Mutating a minibinder against a DUF2158 domain-containing protein

The surface this binder covers is a mixed one. On the target, a DUF2158 domain-containing protein, an acidic stretch of loop and strand lies between two phenylalanines, one in a loop and the other on a short helix. The binder is a 90-residue helical miniprotein that meets it mainly through its first and fourth helices.

Target sequence: MKTGDTIELIEDTSFYKKGRKAHFIKISDRNPNNIEIVWFGEEHAYKEFGDVDEYPIKLFKKVDTE

Starting binder sequence: GPKISREEAKELVFDIKFELEAKKPKSPKEVIDIILSVVKKSLKNSKIVKKAERLFEEVLEKAEADPENSTPETVAFIAIFTLYKYLLAD

Co-folded model of the target and the binder:
Amino acid sequence: MKTGDTIELIEDTSFYKKGRKAHFIKISDRNPNNIEIVWFGEEHAYKEFGDVDEYPIKLFKKVDTE
Amino acid sequence: GPKISREEAKELVFDIKFELEAKKPKSPKEVIDIILSVVKKSLKNSKIVKKAERLFEEVLEKAEADPENSTPETVAFIAIFTLYKYLLAD
């Protein structure tokens, strides 16, 4: 995965359903098994505040062109 | 000026998101209660905490007035965005 890749959630989380798309940002500095992501629809919080979510990389798959 | 540093705000929001994932709230009220709990633990200034509490009450009121469009996830996002705007703006 590279920064800006489109990824897709493959299992439900607390708030997000399987199939939800996100932007991959980077591997977490806190935990190399986790990634920092930005959900589609929430890009303005990333642009304005640098806000990202952190999840295990195993919960996502890379998808080709959106 | 900002009430806290950008780094402090990011740490606070990370803690909020960690608790939301752990506790899996099922309603806007539960979401707001969790967020406020973390804010009260993390921020020392009682004036800032009181203002944040009032902002969260407004978010909850709007969510309860429009329940069809107000999921726990949308309420969490709005509350966190509002918190960022308050803590980092001006």

Every structure and effect described here is computed by a model, and none has been measured. Each variant is compared with the baseline, the best design up to that point.

The first variant carries F14Y and F81Y, and the predicted result is an improvement. Binder Tyr14 lies against target Arg30 and Glu54, as the phenylalanine did. Tyr81, on the fourth helix, keeps the packing against target His44, Ala45 and Phe49 and now also touches and hydrogen bonds to Glu48. A hydroxyl suits the polar rim of such a patch, although the gain cannot be assigned to either mutation alone. Both enter the baseline.

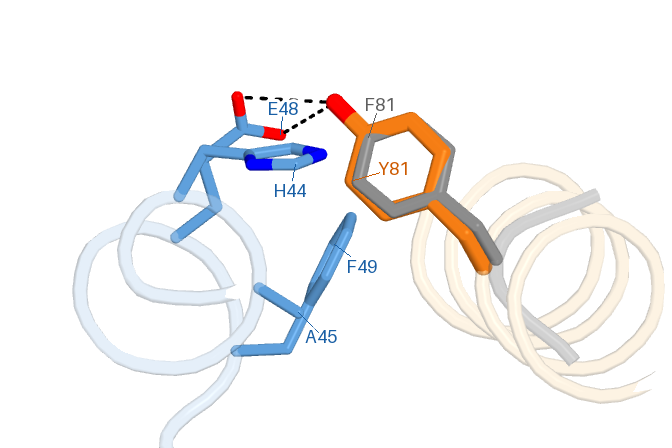
F81Y beside target His44, Ala45, Glu48 and Phe49, with the old side chain gray, the new one orange and target residues blue. Only one of the repeated predictions is pictured each time, with dashes for its possible hydrogen bonds; the text counts only contacts that most of the models share.

With N45D, K47R, E73Q and I78N, predicted binding improves. Only binder position 73, on the fourth helix, has steady target contacts, and glutamine rests on target Phe15 and Tyr16 just as glutamate did. Removing a negative charge near an acidic surface may help, but the contacts show no clear cause. All four mutations are carried forward.

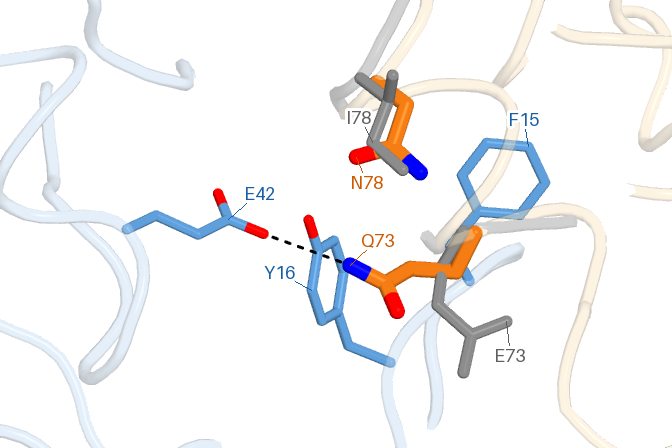
E73Q and I78N, with target Phe15, Tyr16 and Glu42.

Swap in K10L, Y14D, K24H and Q73W, and the binder is expected to end up much weaker. The model cannot place it reliably, so there are no new contacts to read. In the baseline, Lys10 grazes target Phe49 and Gly50, Tyr14 covers Arg30 and Glu54, Lys24 touches Ser14, and Gln73 meets Phe15 and Tyr16. An aspartate near Glu54 is one suspect among several.

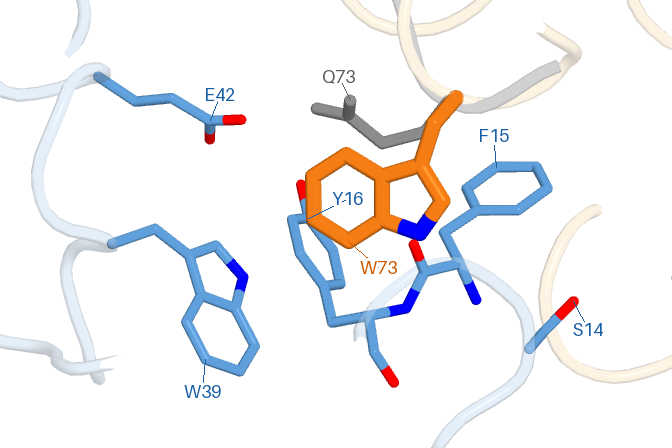
Q73W laid onto the baseline pose, near target Ser14, Phe15, Tyr16, Trp39 and Glu42.

For Y81R, predicted affinity falls relative to the baseline. The arginine only brushes target Glu48 and Phe49, giving up the tyrosine's hydrogen bond and its packing on His44 and Ala45. A salt bridge to Glu48 might seem likely, but none forms. I infer that this patch prefers a hydrophobic surface to a long, charged side chain.

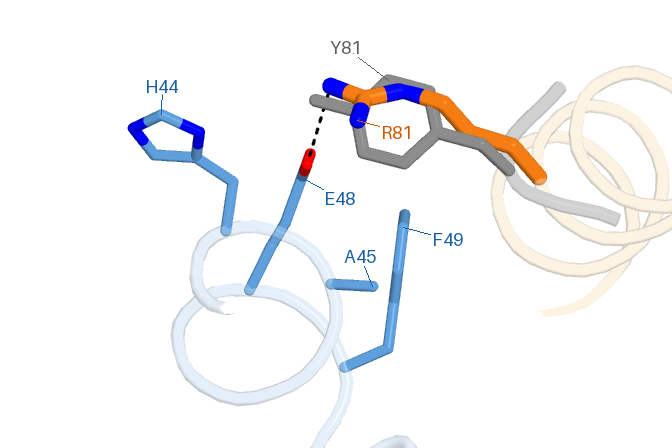
Y81R beside target His44, Ala45, Glu48 and Phe49.

K17M with Y81H amounts to a large predicted setback, and no trustworthy pose emerges. Binder Lys17, on the first helix, normally forms salt bridges with target Asp51 and Asp53 and hydrogen bonds to the backbone of Val52. Methionine can do none of that. Histidine also puts a smaller, more polar ring at position 81, so either change could contribute.

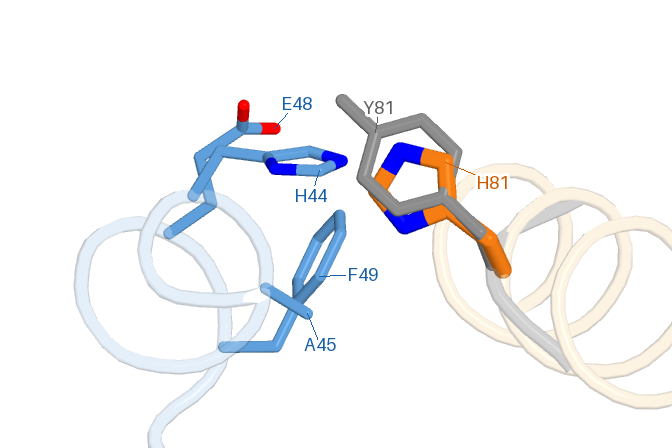
Y81H laid onto the baseline pose, with target His44, Ala45, Glu48 and Phe49.

For the K17E and V31I variant, binding probably deteriorates sharply, and the docking is again uncertain. Binder Val31, on the second helix, touches target Phe15, and isoleucine is a modest enlargement. The likelier cause is Glu17, which would face target Asp51 and Asp53 with a like charge.

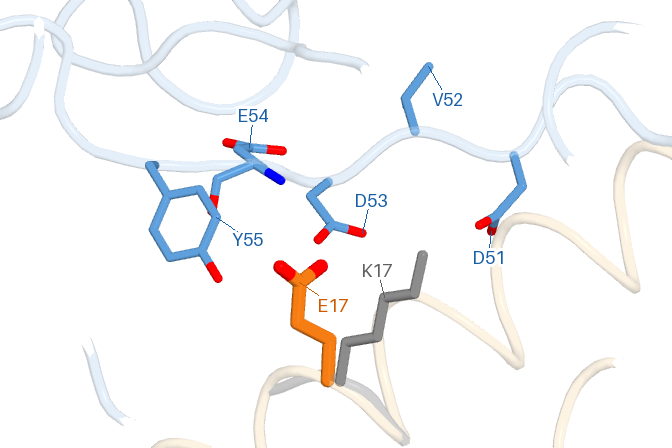
K17E laid onto the baseline pose, facing target Asp51, Val52, Asp53, Glu54 and Tyr55.

Put in K10V alone and the model predicts a far weaker binder. Lys10 makes only glancing contact with target Phe49 and Gly50, and valine has no persistent contact at all. That small loss does not explain so large an effect. Lysine's charge may matter at longer range, or the beta-branched valine may sit poorly in the first helix.

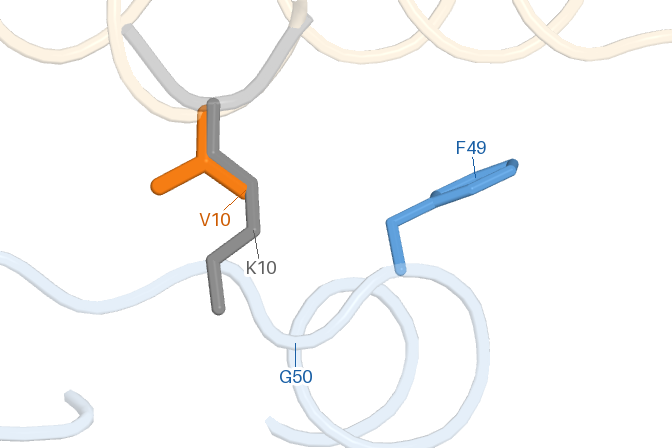
K10V near target Phe49 and Gly50.

With K17Y, computed affinity drops steeply and the model finds no convincing pose. Here position 17 is changed by itself. A bulky, neutral ring cannot replace the lysine's salt bridges to target Asp51 and Asp53. Together with the methionine and glutamate variants, this suggests that the acidic stretch needs a positive partner.

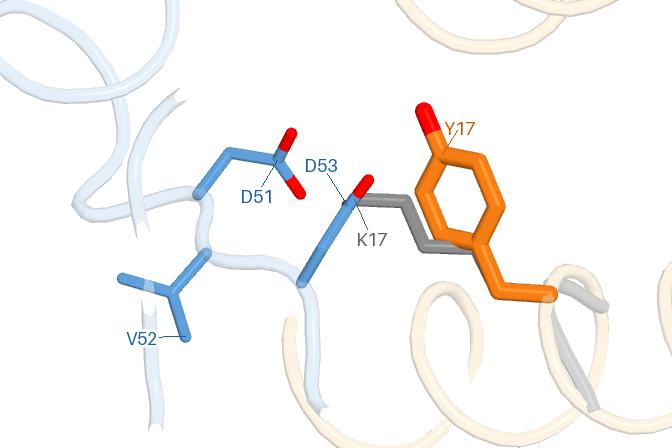
K17Y laid onto the baseline pose, with target Asp51, Val52 and Asp53.

The predicted verdict on E11T with Q73R is a setback. Binder Arg73 keeps the packing on target Phe15 and Tyr16 and adds salt bridges to Glu42 and Asp53. On the first helix, however, Thr11 loses the salt bridge that Glu11 makes with target Arg30, and binder Arg6 slips off Phe49. The two mutations cannot be separated, but new ion pairs evidently do not guarantee a better design.

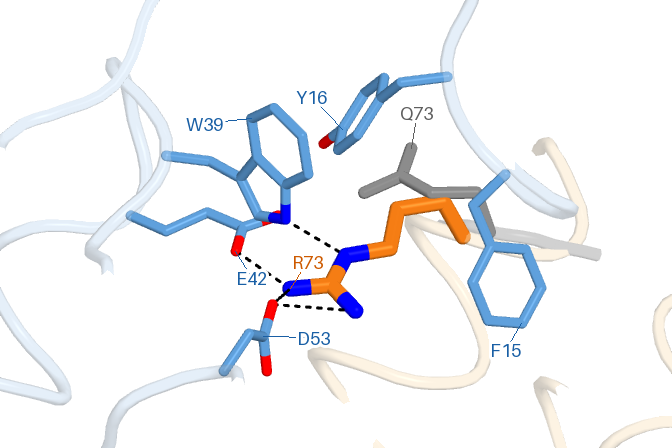
Q73R among target Phe15, Tyr16, Trp39, Glu42 and Asp53.

For L36K, D45N, R47K and Y84A together, modelled binding deteriorates badly. The first three positions have no lasting target contact. Binder Tyr84, on the fourth helix, lies against target Phe49 and Asp51 and hydrogen bonds to the aspartate, whereas alanine retains only Phe49. That is the obvious loss, though Lys36 could disturb the binder's fold, and the other two mutations undo changes adopted earlier.

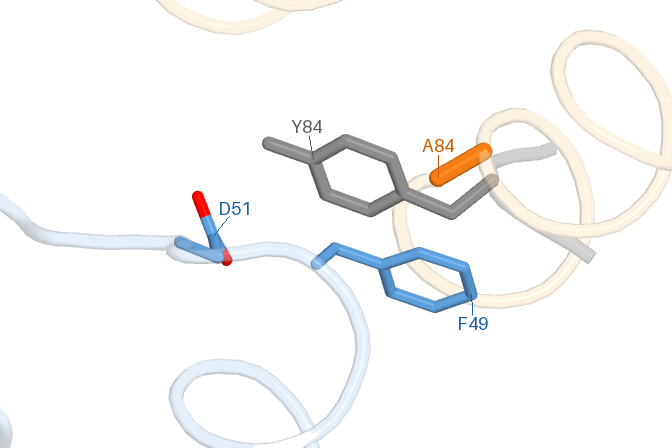
Y84A beside target Phe49 and Asp51.

Introduce E11D, Y14A, P72H and Y81L, and the binder comes out much weaker in the prediction. The shorter Asp11 no longer pairs with target Arg30, and Ala14 leaves both Arg30 and Glu54. His72 still touches target Phe15, as the proline did, while Leu81 keeps His44 and Phe49 but loses Ala45 and Glu48. Releasing Arg30 is a plausible cost, though no single mutation can be blamed.

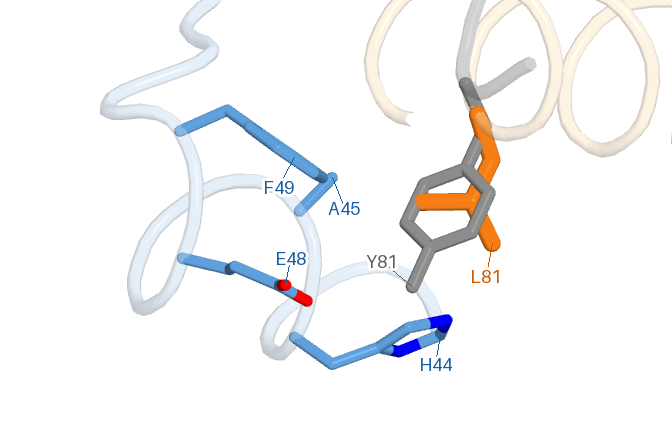
Y81L with target His44, Ala45, Glu48 and Phe49.

For Y84Q, expected affinity is lower than the baseline's. Glutamine still touches target Phe49 and hydrogen bonds to Asp51, but it no longer packs against that aspartate. Binder Lys17 also loses its salt bridge to Asp51, and Arg6 loses its hold on Phe49, although Lys85 gains a salt bridge to Glu48. The ring seems to provide support that a hydrogen bond alone cannot.

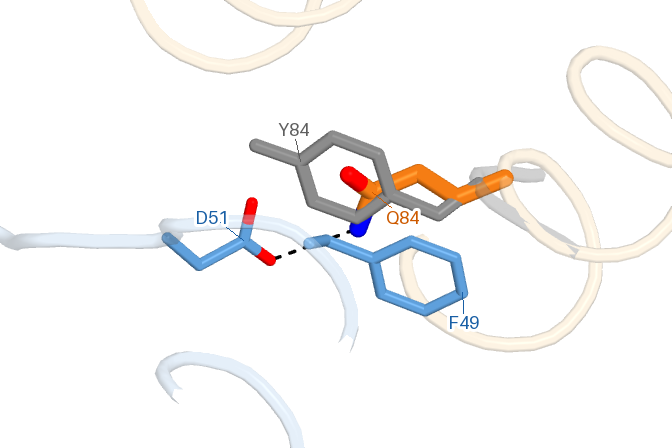
Y84Q beside target Phe49 and Asp51.

The combination K10N, Y14W, L20Y and L88M is a major setback in the model, leaving the binder without a dependable placement. It alters the binder residues lying against target Gly50, Arg30, Phe15 and Phe49, respectively. Larger rings at 14 and 20 might crowd the interface, and Lys10 has already proved sensitive, but the cause remains open.

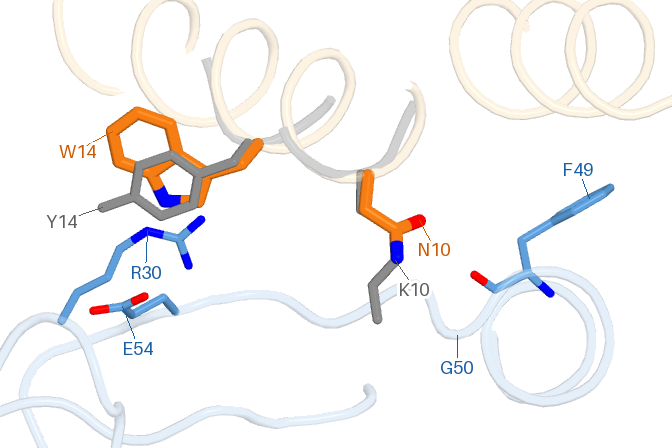
Y14W and K10N laid onto the baseline pose, near target Arg30, Phe49, Gly50 and Glu54.

For T74K, binding is predicted to improve. Neither threonine nor lysine at this fourth-helix position makes steady contact with the target. Neighboring Gln73 gains a hydrogen bond to target Tyr16, the backbone of binder Leu20 gains one to Ser14, and binder Glu21 moves from Tyr55 toward Ser14. Some of these shifts also occur in poorer variants, so extra positive charge near an acidic target may be the better explanation. T74K joins the baseline.

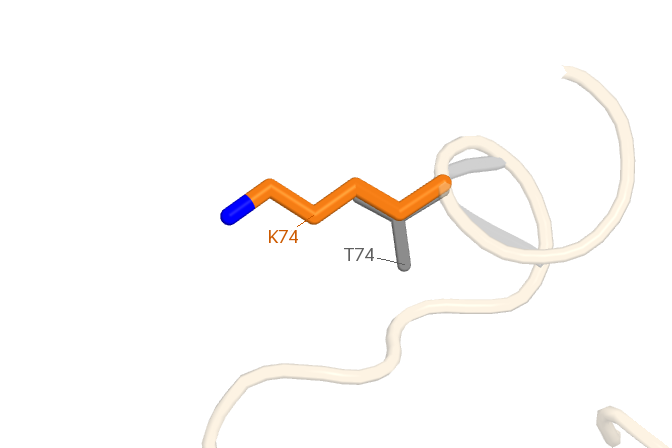
T74K, with no target residue close enough to be drawn.

Swap in Y84L and the binder is predicted to be far weaker. Leucine still packs against target Phe49 and Asp51, but it cannot hydrogen bond to the aspartate, and binder Arg6 loses its packing on Phe49. Glutamine keeps the hydrogen bond and leucine keeps the packing, yet both fall short. The position appears to need tyrosine's ring and hydroxyl together.

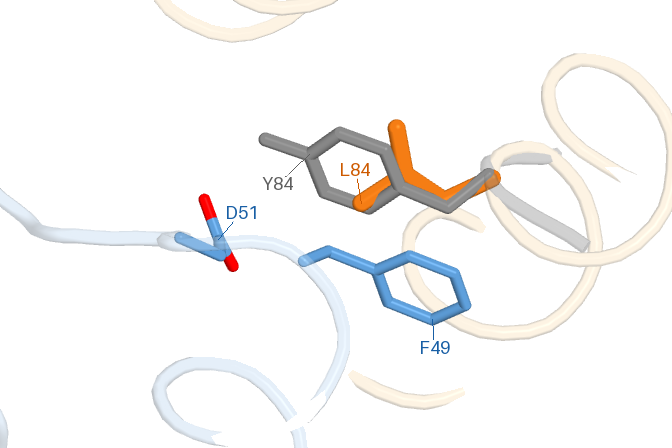
Y84L beside target Phe49 and Asp51.

With K10R, Y14V, Q73D and F77D, computed affinity falls a long way, and the binder's position becomes uncertain. In the baseline, Gln73 hydrogen bonds to target Tyr16 and Glu42, while Phe77 covers Glu42, His44 and Ala45. Two aspartates near Glu42 would probably be repelled, and the variant also removes rings at 14 and 77 and changes the sensitive Lys10.

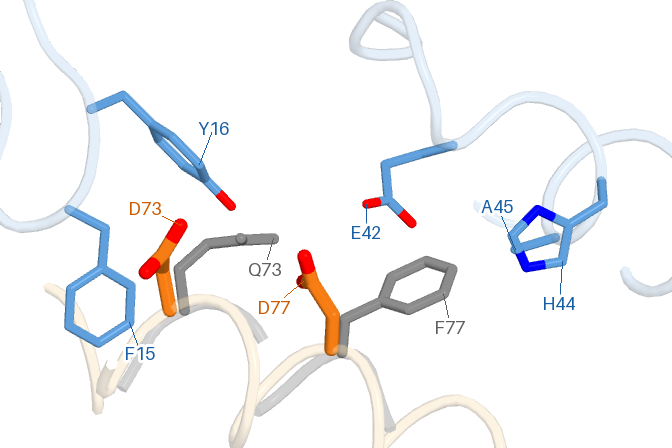
Q73D and F77D laid onto the baseline pose, with target Phe15, Tyr16, Glu42, His44 and Ala45.

Y81L on its own is predicted to be a roughly neutral change. Leucine packs on target Ala45 and Phe49, giving up His44 and Glu48, hydrogen bond included. That bond therefore looks dispensable, and hydrophobic coverage seems sufficient where arginine was not. It also suggests that the earlier variant containing Y81L suffered mainly from its other mutations. The baseline keeps Tyr81.

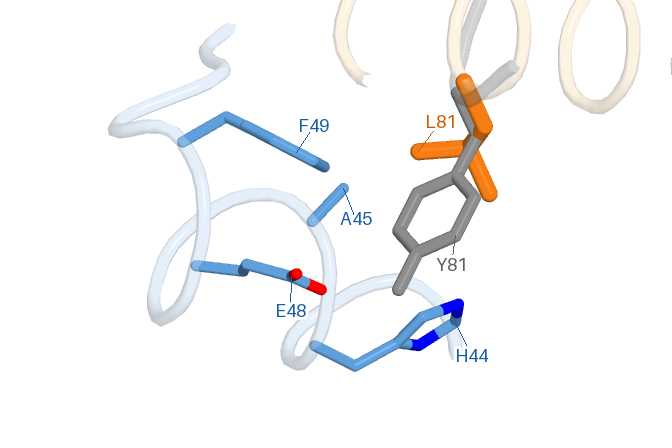
Y81L as a single mutation, beside target His44, Ala45, Glu48 and Phe49.

For the variant with L20N, E21Q, F77M and Y81F, binding probably deteriorates severely. Binder Asn20 still touches target Phe15 but loses the backbone hydrogen bond to Ser14, and Gln21 leaves Ser14 for Tyr55. On the fourth helix, Met77 retains only Glu42, and Phe81 only His44 and Ala45. Contacts thin at both the target's loop and its helix, so the damage may be cumulative.

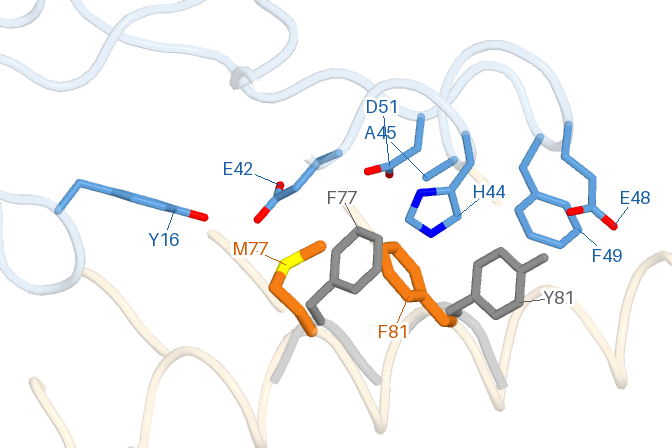
Y81F and F77M, with target Tyr16, Glu42, His44, Ala45, Glu48, Phe49 and Asp51.

Swap in K24A and the model expects a stronger binder. This residue sits in the loop after the first helix, and alanine touches target Ser14 as lysine did. Binder Glu21 gains hydrogen bonds to Thr13 and Ser14 and packs on Phe15, while the bonds from Leu20 to Ser14 and from Gln73 to Tyr16 disappear. The smaller side chain may let the two loops settle together. K24A is kept.

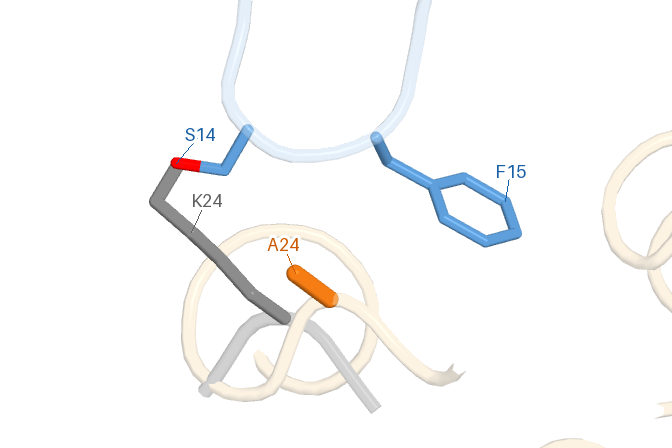
K24A beside target Ser14 and Phe15.

That variant is the best design overall, carrying F14Y, K24A, N45D, K47R, E73Q, T74K, I78N and F81Y. Its interface is modelled with confidence, and it is predicted to bind far better than the starting design.

Final binder sequence: GPKISREEAKELVYDIKFELEAKAPKSPKEVIDIILSVVKKSLKDSRIVKKAERLFEEVLEKAEADPENSTPQKVAFNAIYTLYKYLLAD

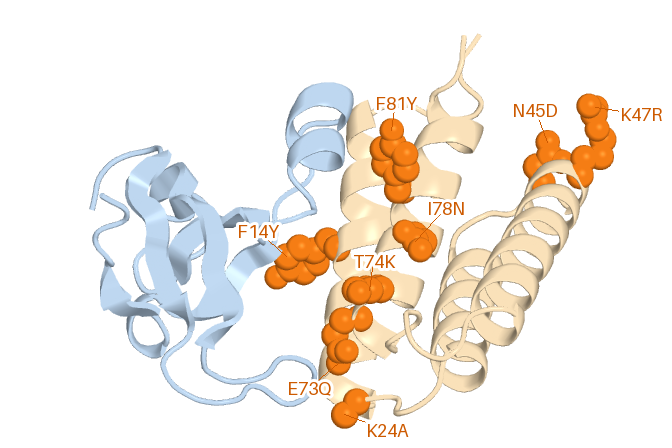
The final complex, with the target pale blue, the binder pale orange and side chains that differ from the start as orange spheres.

The predictions favor a binder that supplies positive charge to the acidic stretch and covers the phenylalanines on either side. That means lysine at binder position 17, facing target Asp51 and Asp53, and tyrosine at 84, packing on Phe49 while hydrogen bonding to Asp51. Position 81 needs a hydrophobic side chain against Ala45 and Phe49, with tyrosine and leucine about equal. Lys10 is worth keeping despite its slight contact.

Around target Phe15, the favored design places Leu20, Pro25, Val31, Pro72, Gln73 and Ala76, with Glu21 hydrogen bonding to the target's loop and a small residue at 24. Lysine is preferred to threonine at 74. Rings at 14 and 77 cover target Arg30 and the region around His44, though neither position was tested alone. The predictions argue against removing the positive charge at 17, putting arginine at 81 or giving up either feature of Tyr84, and, less certainly, against acidic side chains facing the target's own carboxylates.